# Fitting a nanobody to chemosensory protein 1

An isoleucine on one helix of chemosensory protein 1, from Endopterygota, offers a hydrophobic foothold in a site ringed by charged residues. This tutorial follows a nanobody as it is edited against that site.

Target sequence: MKCLTIAALLFVAGLSIAEKYTDKYDNIDVDEILENRKLLVPYIKCVLDEGRCTPDGKELKAHIKDGMQTACAKCTDKQKVSARKIVKHIKQHEADYWEQMKAKYDPKDEFKEIYEGFLAGQN

Starting nanobody: EVQLVESGGGLVQPGGSLTLSCAASGFTGIPLIMAWYRQAPGKKRELVAFIILGGNIYYMDSVKGRFTISRDNAKNSVYLQMNSLRAEDTAVYYCAAKSSSQTDFSWGQGTLVTVSS

Predicted complex (target, then binder):
């Protein structure tokens, strides 16, 4: 029967897909936020535990550590694009905040090549 | 309890080959990322290679074309095939892995690779 063939193919292929983060907030206009520092800074303060979090900011904060450590393995494709865009902007225009984020989430500098490799995977 | 056990280290001449293995146990799911790090005496531990579940592979520049990382998800194992070994590859090699249920990476005890005439 065809069911045995399908099971054998799945076993041989080794397709074990990790569960993704929620996509509930994937339609947020990231460009609008990055273009307006008054919109951006509250998110930065949220993830640094220096201010209140909106629901989408709380979701972002909950996954920063795992994303940095796993090269965004649980990110949706849209989240990967957004993450690269956001971090590029913060590194270029909010360098002090970027250093604080690194100090909070990778204080031993153990995962730099993992998340920098992820960040470099776009043009 | 999560455990990572490396094997395959040893003494090898320059230009030689070794295969490192790491068997992972105690994970409640398949690791999202598996990696090899190394630490030479007096140096900082550095990432050698990683492999993402269903995804990308990374190599540090000095090992590209010489080392190959692979994983066997059914055995929760990761391998590092090391070819064309050089003296600067001498180090303790550590396996590291993280699943979706973990907050932090798990680390192995390390296996020594010595490249010497």
């Amino acid at each position: 029967m065809k069911c045995l063939t399908i099971a054998a193919l799945l076993f041989v292929a080794g397709l074990s897909i990790a569960e993704k983060y929620t996509d509930k907030y994937d339609n947020i206009d990231v460009d609008e936020i990055l273009e307006n520092r008054k919109l951006l800074v509250p998110y930065i303060k949220c993830v640094l535990d220096e201010g209140r979090c909106t629901p989408d900011g709380k979701e972002l904060k909950a996954h920063i550590k795992d994303g940095m450590q796993t090269a965004c393995a649980k990110c949706t494709d849209k989240q990967k694009v957004s993450a690269r865009k956001i971090v590029k902007h913060i590194k270029q225009h909010e360098a002090d905040y970027w250093e604080q984020m690194k100090a909070k989430y990778d204080p031993k500098d153990e995962f730099k090549e993992i998340y920098e490799g992820f960040l470099a995977g776009q043009n | 309890e999560v455990q990572l056990v490396e094997s395959g280290g040893g003494l090898v001449q320059p230009g030689g080959s070794l295969t490192l293995s790491c068997a992972a146990s105690g994970f409640t799911g398949i690791p999202l990322i598996m990696a090899w790090y190394r630490q030479a005496p007096g140096k900082k531990r550095e990432l050698v290679a990683f492999i993402i579940l269903g995804g990308n592979i990374y190599y540090m520049d000095s090992v590209k074309g010489r080392f190959t990382i692979s994983r066997d998800n059914a055995k929760n194992s990761v391998y590092l095939q090391m070819n064309s070994l050089r003296a600067e590859d001498t180090a303790v090699y550590y396996c590291a892995a993280k699943s979706s249920s973990q907050t932090d990476f798990s680390w192995g005890q390390g296996t020594l690779v010595t490249v010497s005439s």

All structures and shifts in binding here come from computation, not experiment. Each mutant is built on and compared with the reference, the best design so far. Edited residues are always the nanobody's, and numbering runs sequentially along each chain.

## F105→L

In CDR3, F105 rests against target Q69 and F111. What does a smaller hydrophobic side chain do here?

Computed binding goes up, and this mutant becomes the reference. L105 touches target F111 and I114, while the nanobody's L47 and F50 gain contacts. Leucine may let the surfaces settle closer, although D104 loses its salt bridge to target K65.

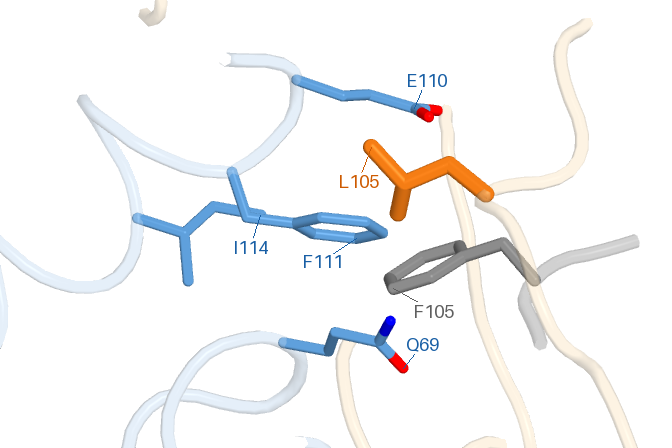
F105→L near target Q69, F111 and I114, with the old side chain gray, the new one orange and target residues blue. Throughout, dashed lines are the polar contacts of just the one model drawn; only those that persist from model to model count as bonds in the text.

## L32→S + F50→G + Y59→N

L32 in CDR1 touches target T70 and K74. In CDR2, F50 covers target A71, I114 and G117, while Y59 has no stable partner. Can all three shrink?

Computed binding falls sharply, and no reliable pose emerges. Lost hydrophobic packing is a likely cause.

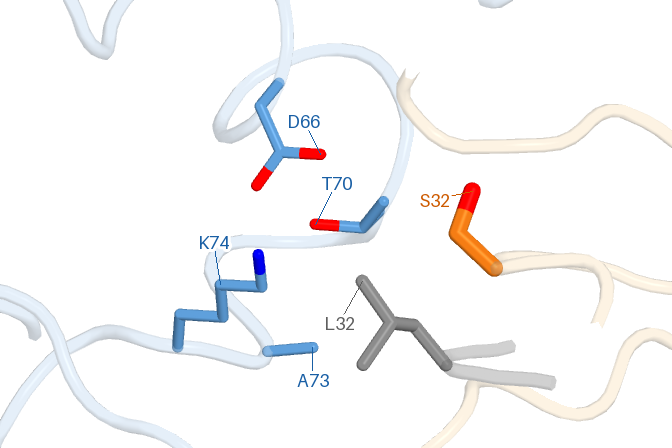
L32→S near target T70 and K74.

## I33→L

I33 in CDR1 lies against target T70 and I114. Does moving its branch point matter?

The edit is predicted to weaken binding. Leucine keeps both partners, but the nanobody's K98 loses its salt bridge to target D66, suggesting that shape here affects the fit nearby.

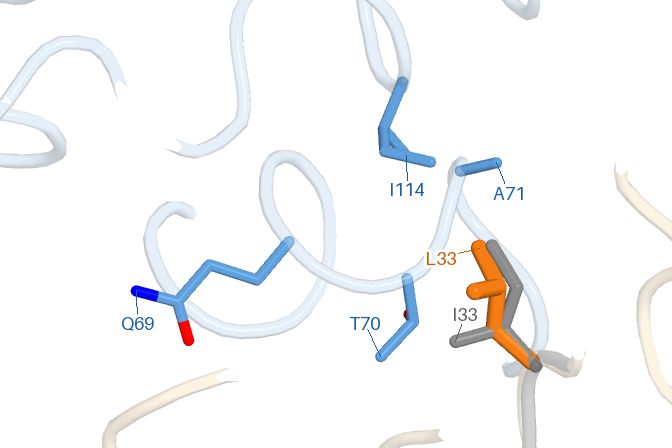
I33→L near target T70 and I114.

## F50→D

What happens when aspartate replaces the ring lying over target A71, I114 and G117?

This mutant is far inferior by the score and has no dependable pose. Burying a charge against a nonpolar patch is probably costly, as is losing the ring.

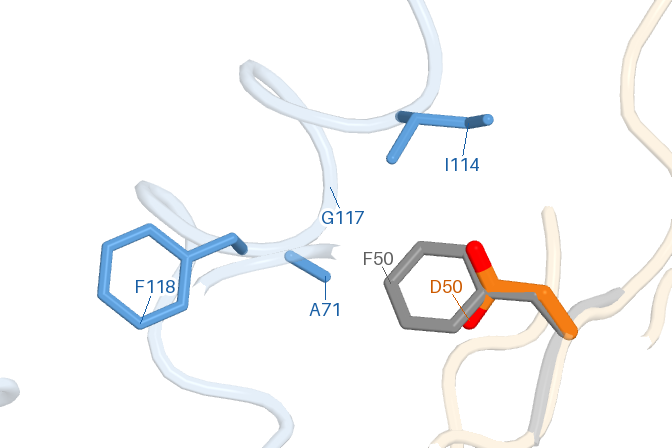
F50→D, overlaid on the reference pose, near target A71, I114 and G117.

## L32→Y + D104→A

L32 contacts target T70 and K74, and D104 in CDR3 sits near the like charge of target E110. How does adding a ring while removing that acid fare?

Computed binding drops steeply, leaving the pose uncertain. Tyrosine may be too bulky, but the two effects cannot be separated.

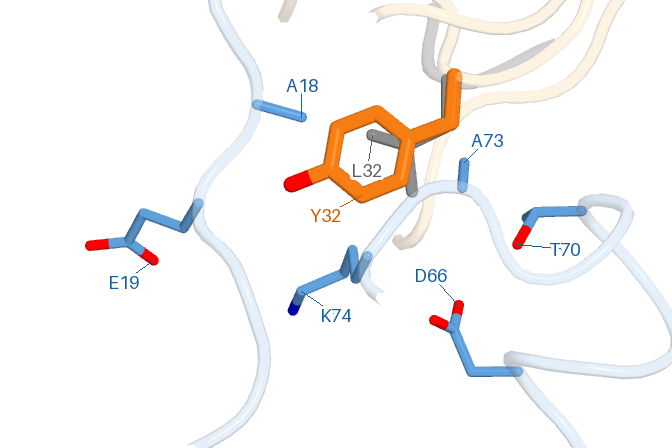
L32→Y near target T70 and K74.

## S100→E + T103→D

In CDR3, S100 grazes target D66, and T103 has a backbone hydrogen bond with target Q69. Do two acids suit this loop?

The pair is predicted to strengthen binding and is carried forward. E100 forms a salt bridge with target K74, and D103 forms one with target K65 while keeping the backbone bond. Matching the lysines' charge probably explains the gain.

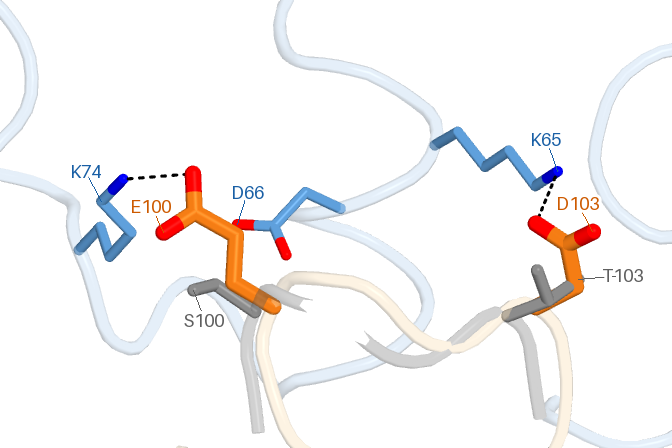
S100→E + T103→D near target K65, D66 and K74.

## I33→S + F50→L

I33 and F50 both lean on target I114 and flank it at target T70, A71 and G117. Will smaller side chains serve?

Computed binding goes far down, with no trustworthy pose. Trimming both may leave the hydrophobic patch poorly covered.

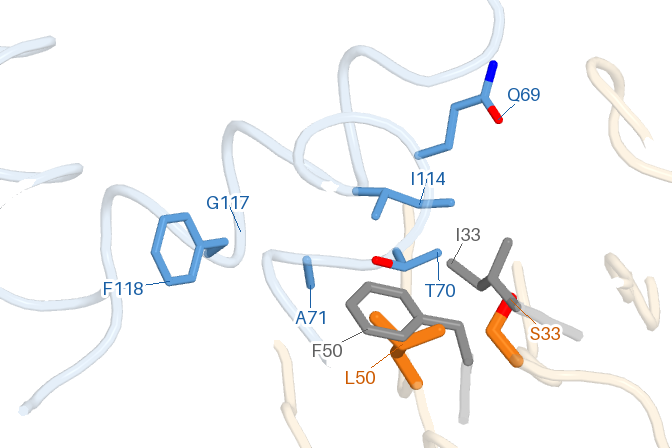
I33→S + F50→L near target T70, A71 and I114.

## D103→T + D104→T + L105→F

D103 and D104 pair with target K65 and K108, respectively, and L105 touches target E110, F111 and I114. What if both acids go and the ring returns?

The mutant is predicted to bind much more weakly and cannot be placed reliably. Losing the K65 bridge and restoring bulk at 105 may both contribute.

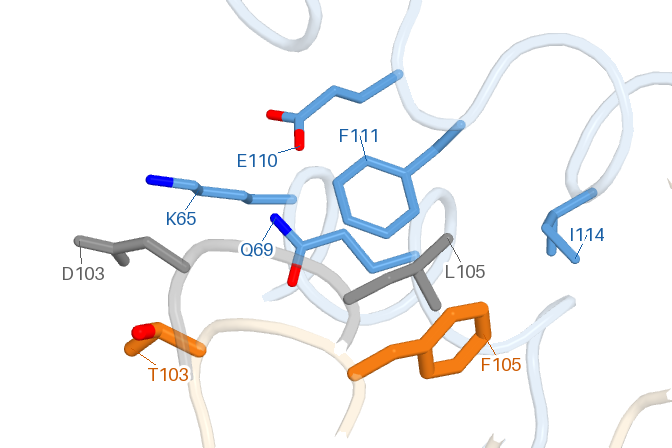
D103→T + L105→F near target K65, F111 and I114.

## I52→M + E100→R

I52 in CDR2 touches target A73, and E100 pairs with target K74. How do a longer side chain and a reversed charge perform?

Together they are predicted to diminish binding greatly. Methionine may fit poorly, but without a credible pose, contacts cannot identify the cause.

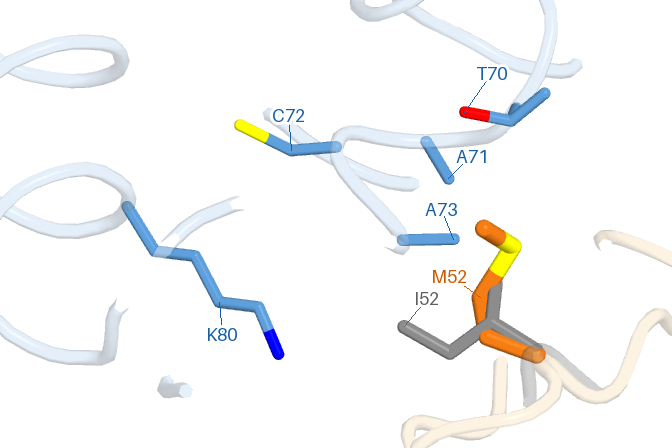
I52→M, overlaid on the reference pose, near target A73 and K80.

## L32→S + I52→L + N56→Q

L32 meets target T70 and K74, I52 meets target A73, and N56 in CDR2 hydrogen-bonds to target K80. Can these contacts be reshaped?

The mutant is far inferior by the score. The pose shifts: S32 has no lasting contact, L52 moves to target T70, and Q56 only brushes K80. Several anchors seem to loosen together.

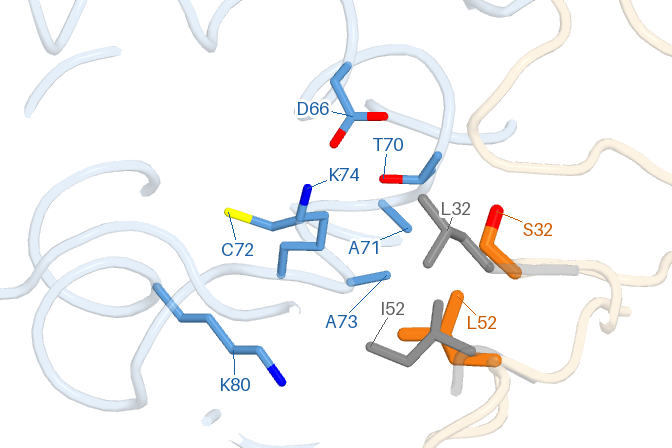
L32→S + I52→L near target T70, A73 and K74.

## L53→I + Y58→F + D104→T

In CDR2, L53 touches target A18 and Y58 touches target G117. D104 bridges to target K108 but lies close to target E110. What comes of two conservative edits and one less acid?

Computed binding rises, making this the reference. I53 touches target I17, F58 stays on G117, and T104 hydrogen-bonds to E110. Relieving charge repulsion plausibly helps, though no edit is tested alone.

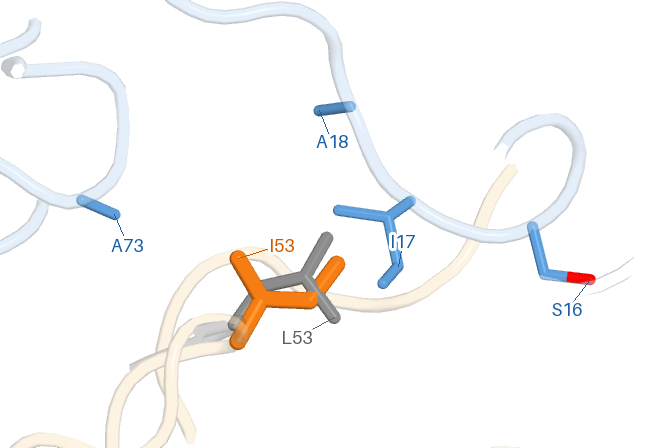
L53→I near target I17 and A18.

## I33→L + F50→V + L105→F

I33, F50 and L105 converge on target I114. Can their bulk be redistributed?

The combination is predicted to weaken binding severely. L33 loses target T70, V50 loses target A71 and G117, and F105 loses I114. Hydrophobicity without matching shape appears insufficient.

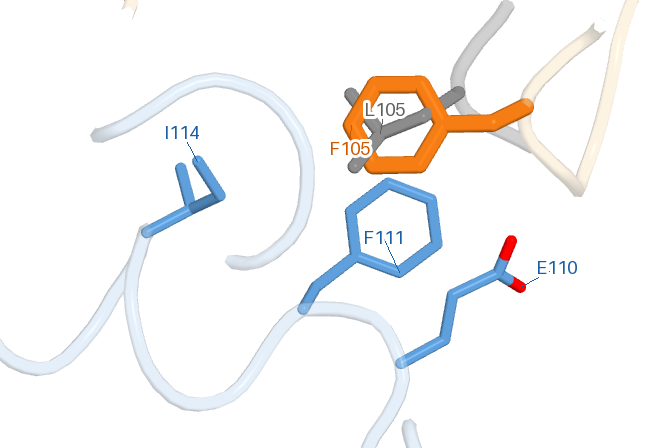
L105→F near target E110, F111 and I114.

## I52→T + N56→D

I52 sits on target A73, and N56 hydrogen-bonds to target K80. Is there room for more polarity?

The edits are predicted to boost binding, and both join the reference. T52 keeps the A73 contact, perhaps because it branches as isoleucine does. D56 forms a salt bridge with K80, a likely source of the gain.

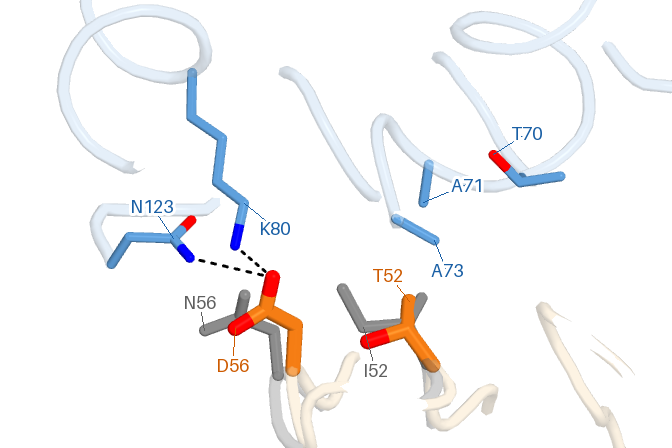
I52→T + N56→D near target A73 and K80.

## I33→Y + L105→G

I33 contacts target T70 and I114, and L105 contacts target F111 and I114. Can one grow while the other loses its side chain?

Computed binding goes down. Y33 keeps its partners, but G105 retains only a backbone hydrogen bond to target E110, and the nanobody's K98 loses its bonds to target D66 and Q69. Glycine may leave CDR3 less supported.

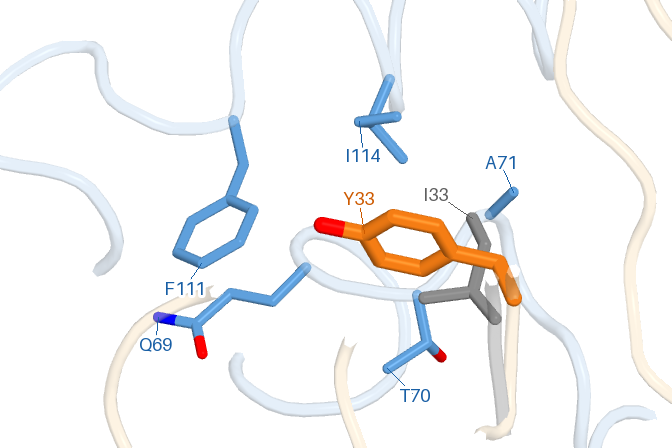
I33→Y near target T70 and I114.

## E100→R + L105→I

E100 pairs with target K74, while L105 lies against target F111 and I114. What does charge reversal do alongside a leucine isomer?

Computed binding is about unchanged, so the reference stays. R100 finds a salt bridge with target E19, and I105 touches target E110 and F111. New contacts may offset those lost.

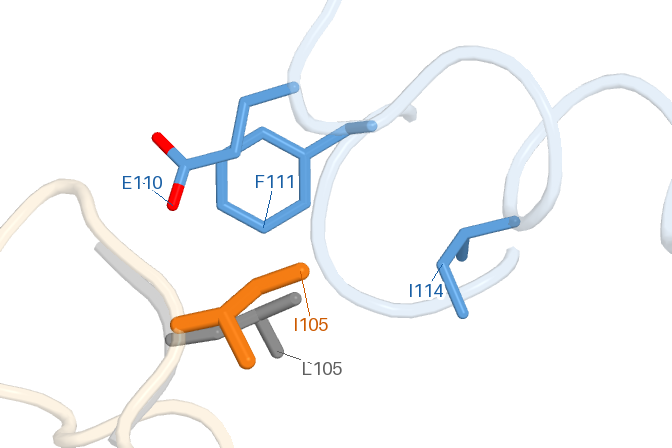
L105→I near target E110, F111 and I114.

## D56→H + Q102→S

D56 pairs with target K80, and Q102 in CDR3 skims target Q69. Can histidine and serine stand in?

This mutant is inferior by the score. H56 only grazes target K80, R84 and Q122, while S102 still skims Q69. The missing salt bridge is the likelier cause.

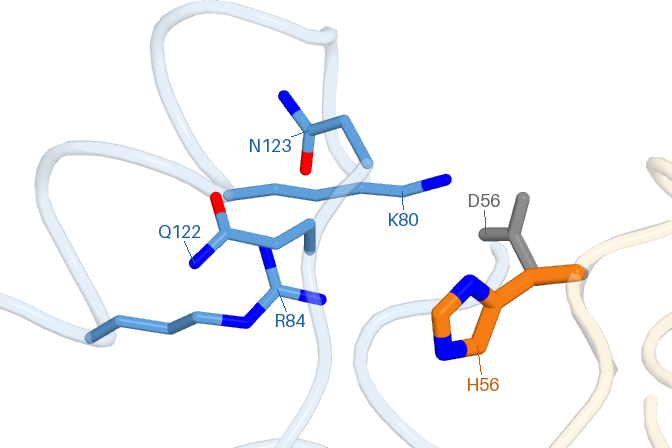
D56→H near target K80, R84 and Q122.

## L32→F + F50→M + F58→M

L32 touches target T70 and K74, F50 spans target A71, I114 and G117, and F58 shares G117. Are rings and flexible chains interchangeable here?

Computed binding declines steeply. All three keep their partners, so their contacts do not explain the drop. Losses elsewhere, including the bridge from K98 to target D66, may contribute.

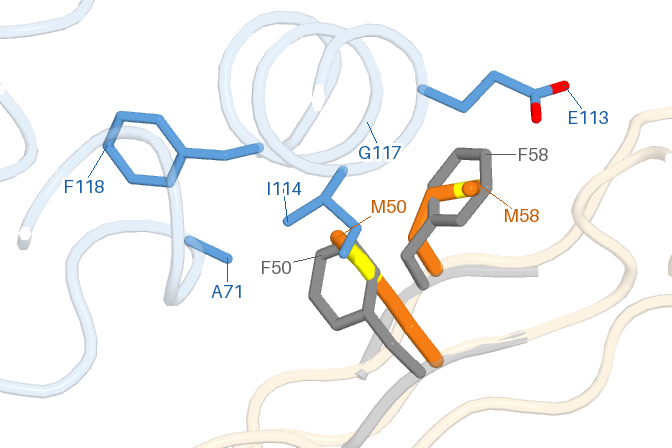
F50→M + F58→M near target A71, I114 and G117.

## What this target wants

The best design is the reference established by I52→T + N56→D. It also carries L53→I + Y58→F + S100→E + T103→D + D104→T + F105→L, and is predicted to bind far more strongly than the start.

Final nanobody: EVQLVESGGGLVQPGGSLTLSCAASGFTGIPLIMAWYRQAPGKKRELVAFITIGGDIFYMDSVKGRFTISRDNAKNSVYLQMNSLRAEDTAVYYCAAKSESQDTLSWGQGTLVTVSS

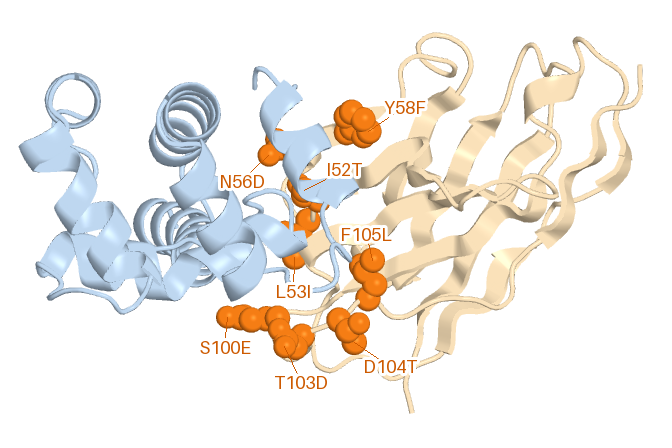
The final complex, with the target pale blue, the nanobody pale orange and side chains that differ from the start as orange spheres.

The predictions favor a closely fitted hydrophobic center, with the nanobody's I33, F50 and L105 around target I114, and L32 against target T70 and K74. Single edits support isoleucine over leucine at 33, phenylalanine over aspartate at 50, and leucine over phenylalanine at 105.

Around that center, they favor complementary polar groups: the nanobody's D56, E100 and D103 face target K80, K74 and K65, its K98 pairs with target D66, and its neutral T104 hydrogen-bonds to target E110. A compact, beta-branched residue at 52 suits target A73, and position 100 may tolerate arginine. The evidence at these edited positions comes from combinations, so it is less certain.

The predictions argue against shrinking or charging the hydrophobic center, adding rings at 32 or 105, and giving up a salt bridge with nothing to replace it.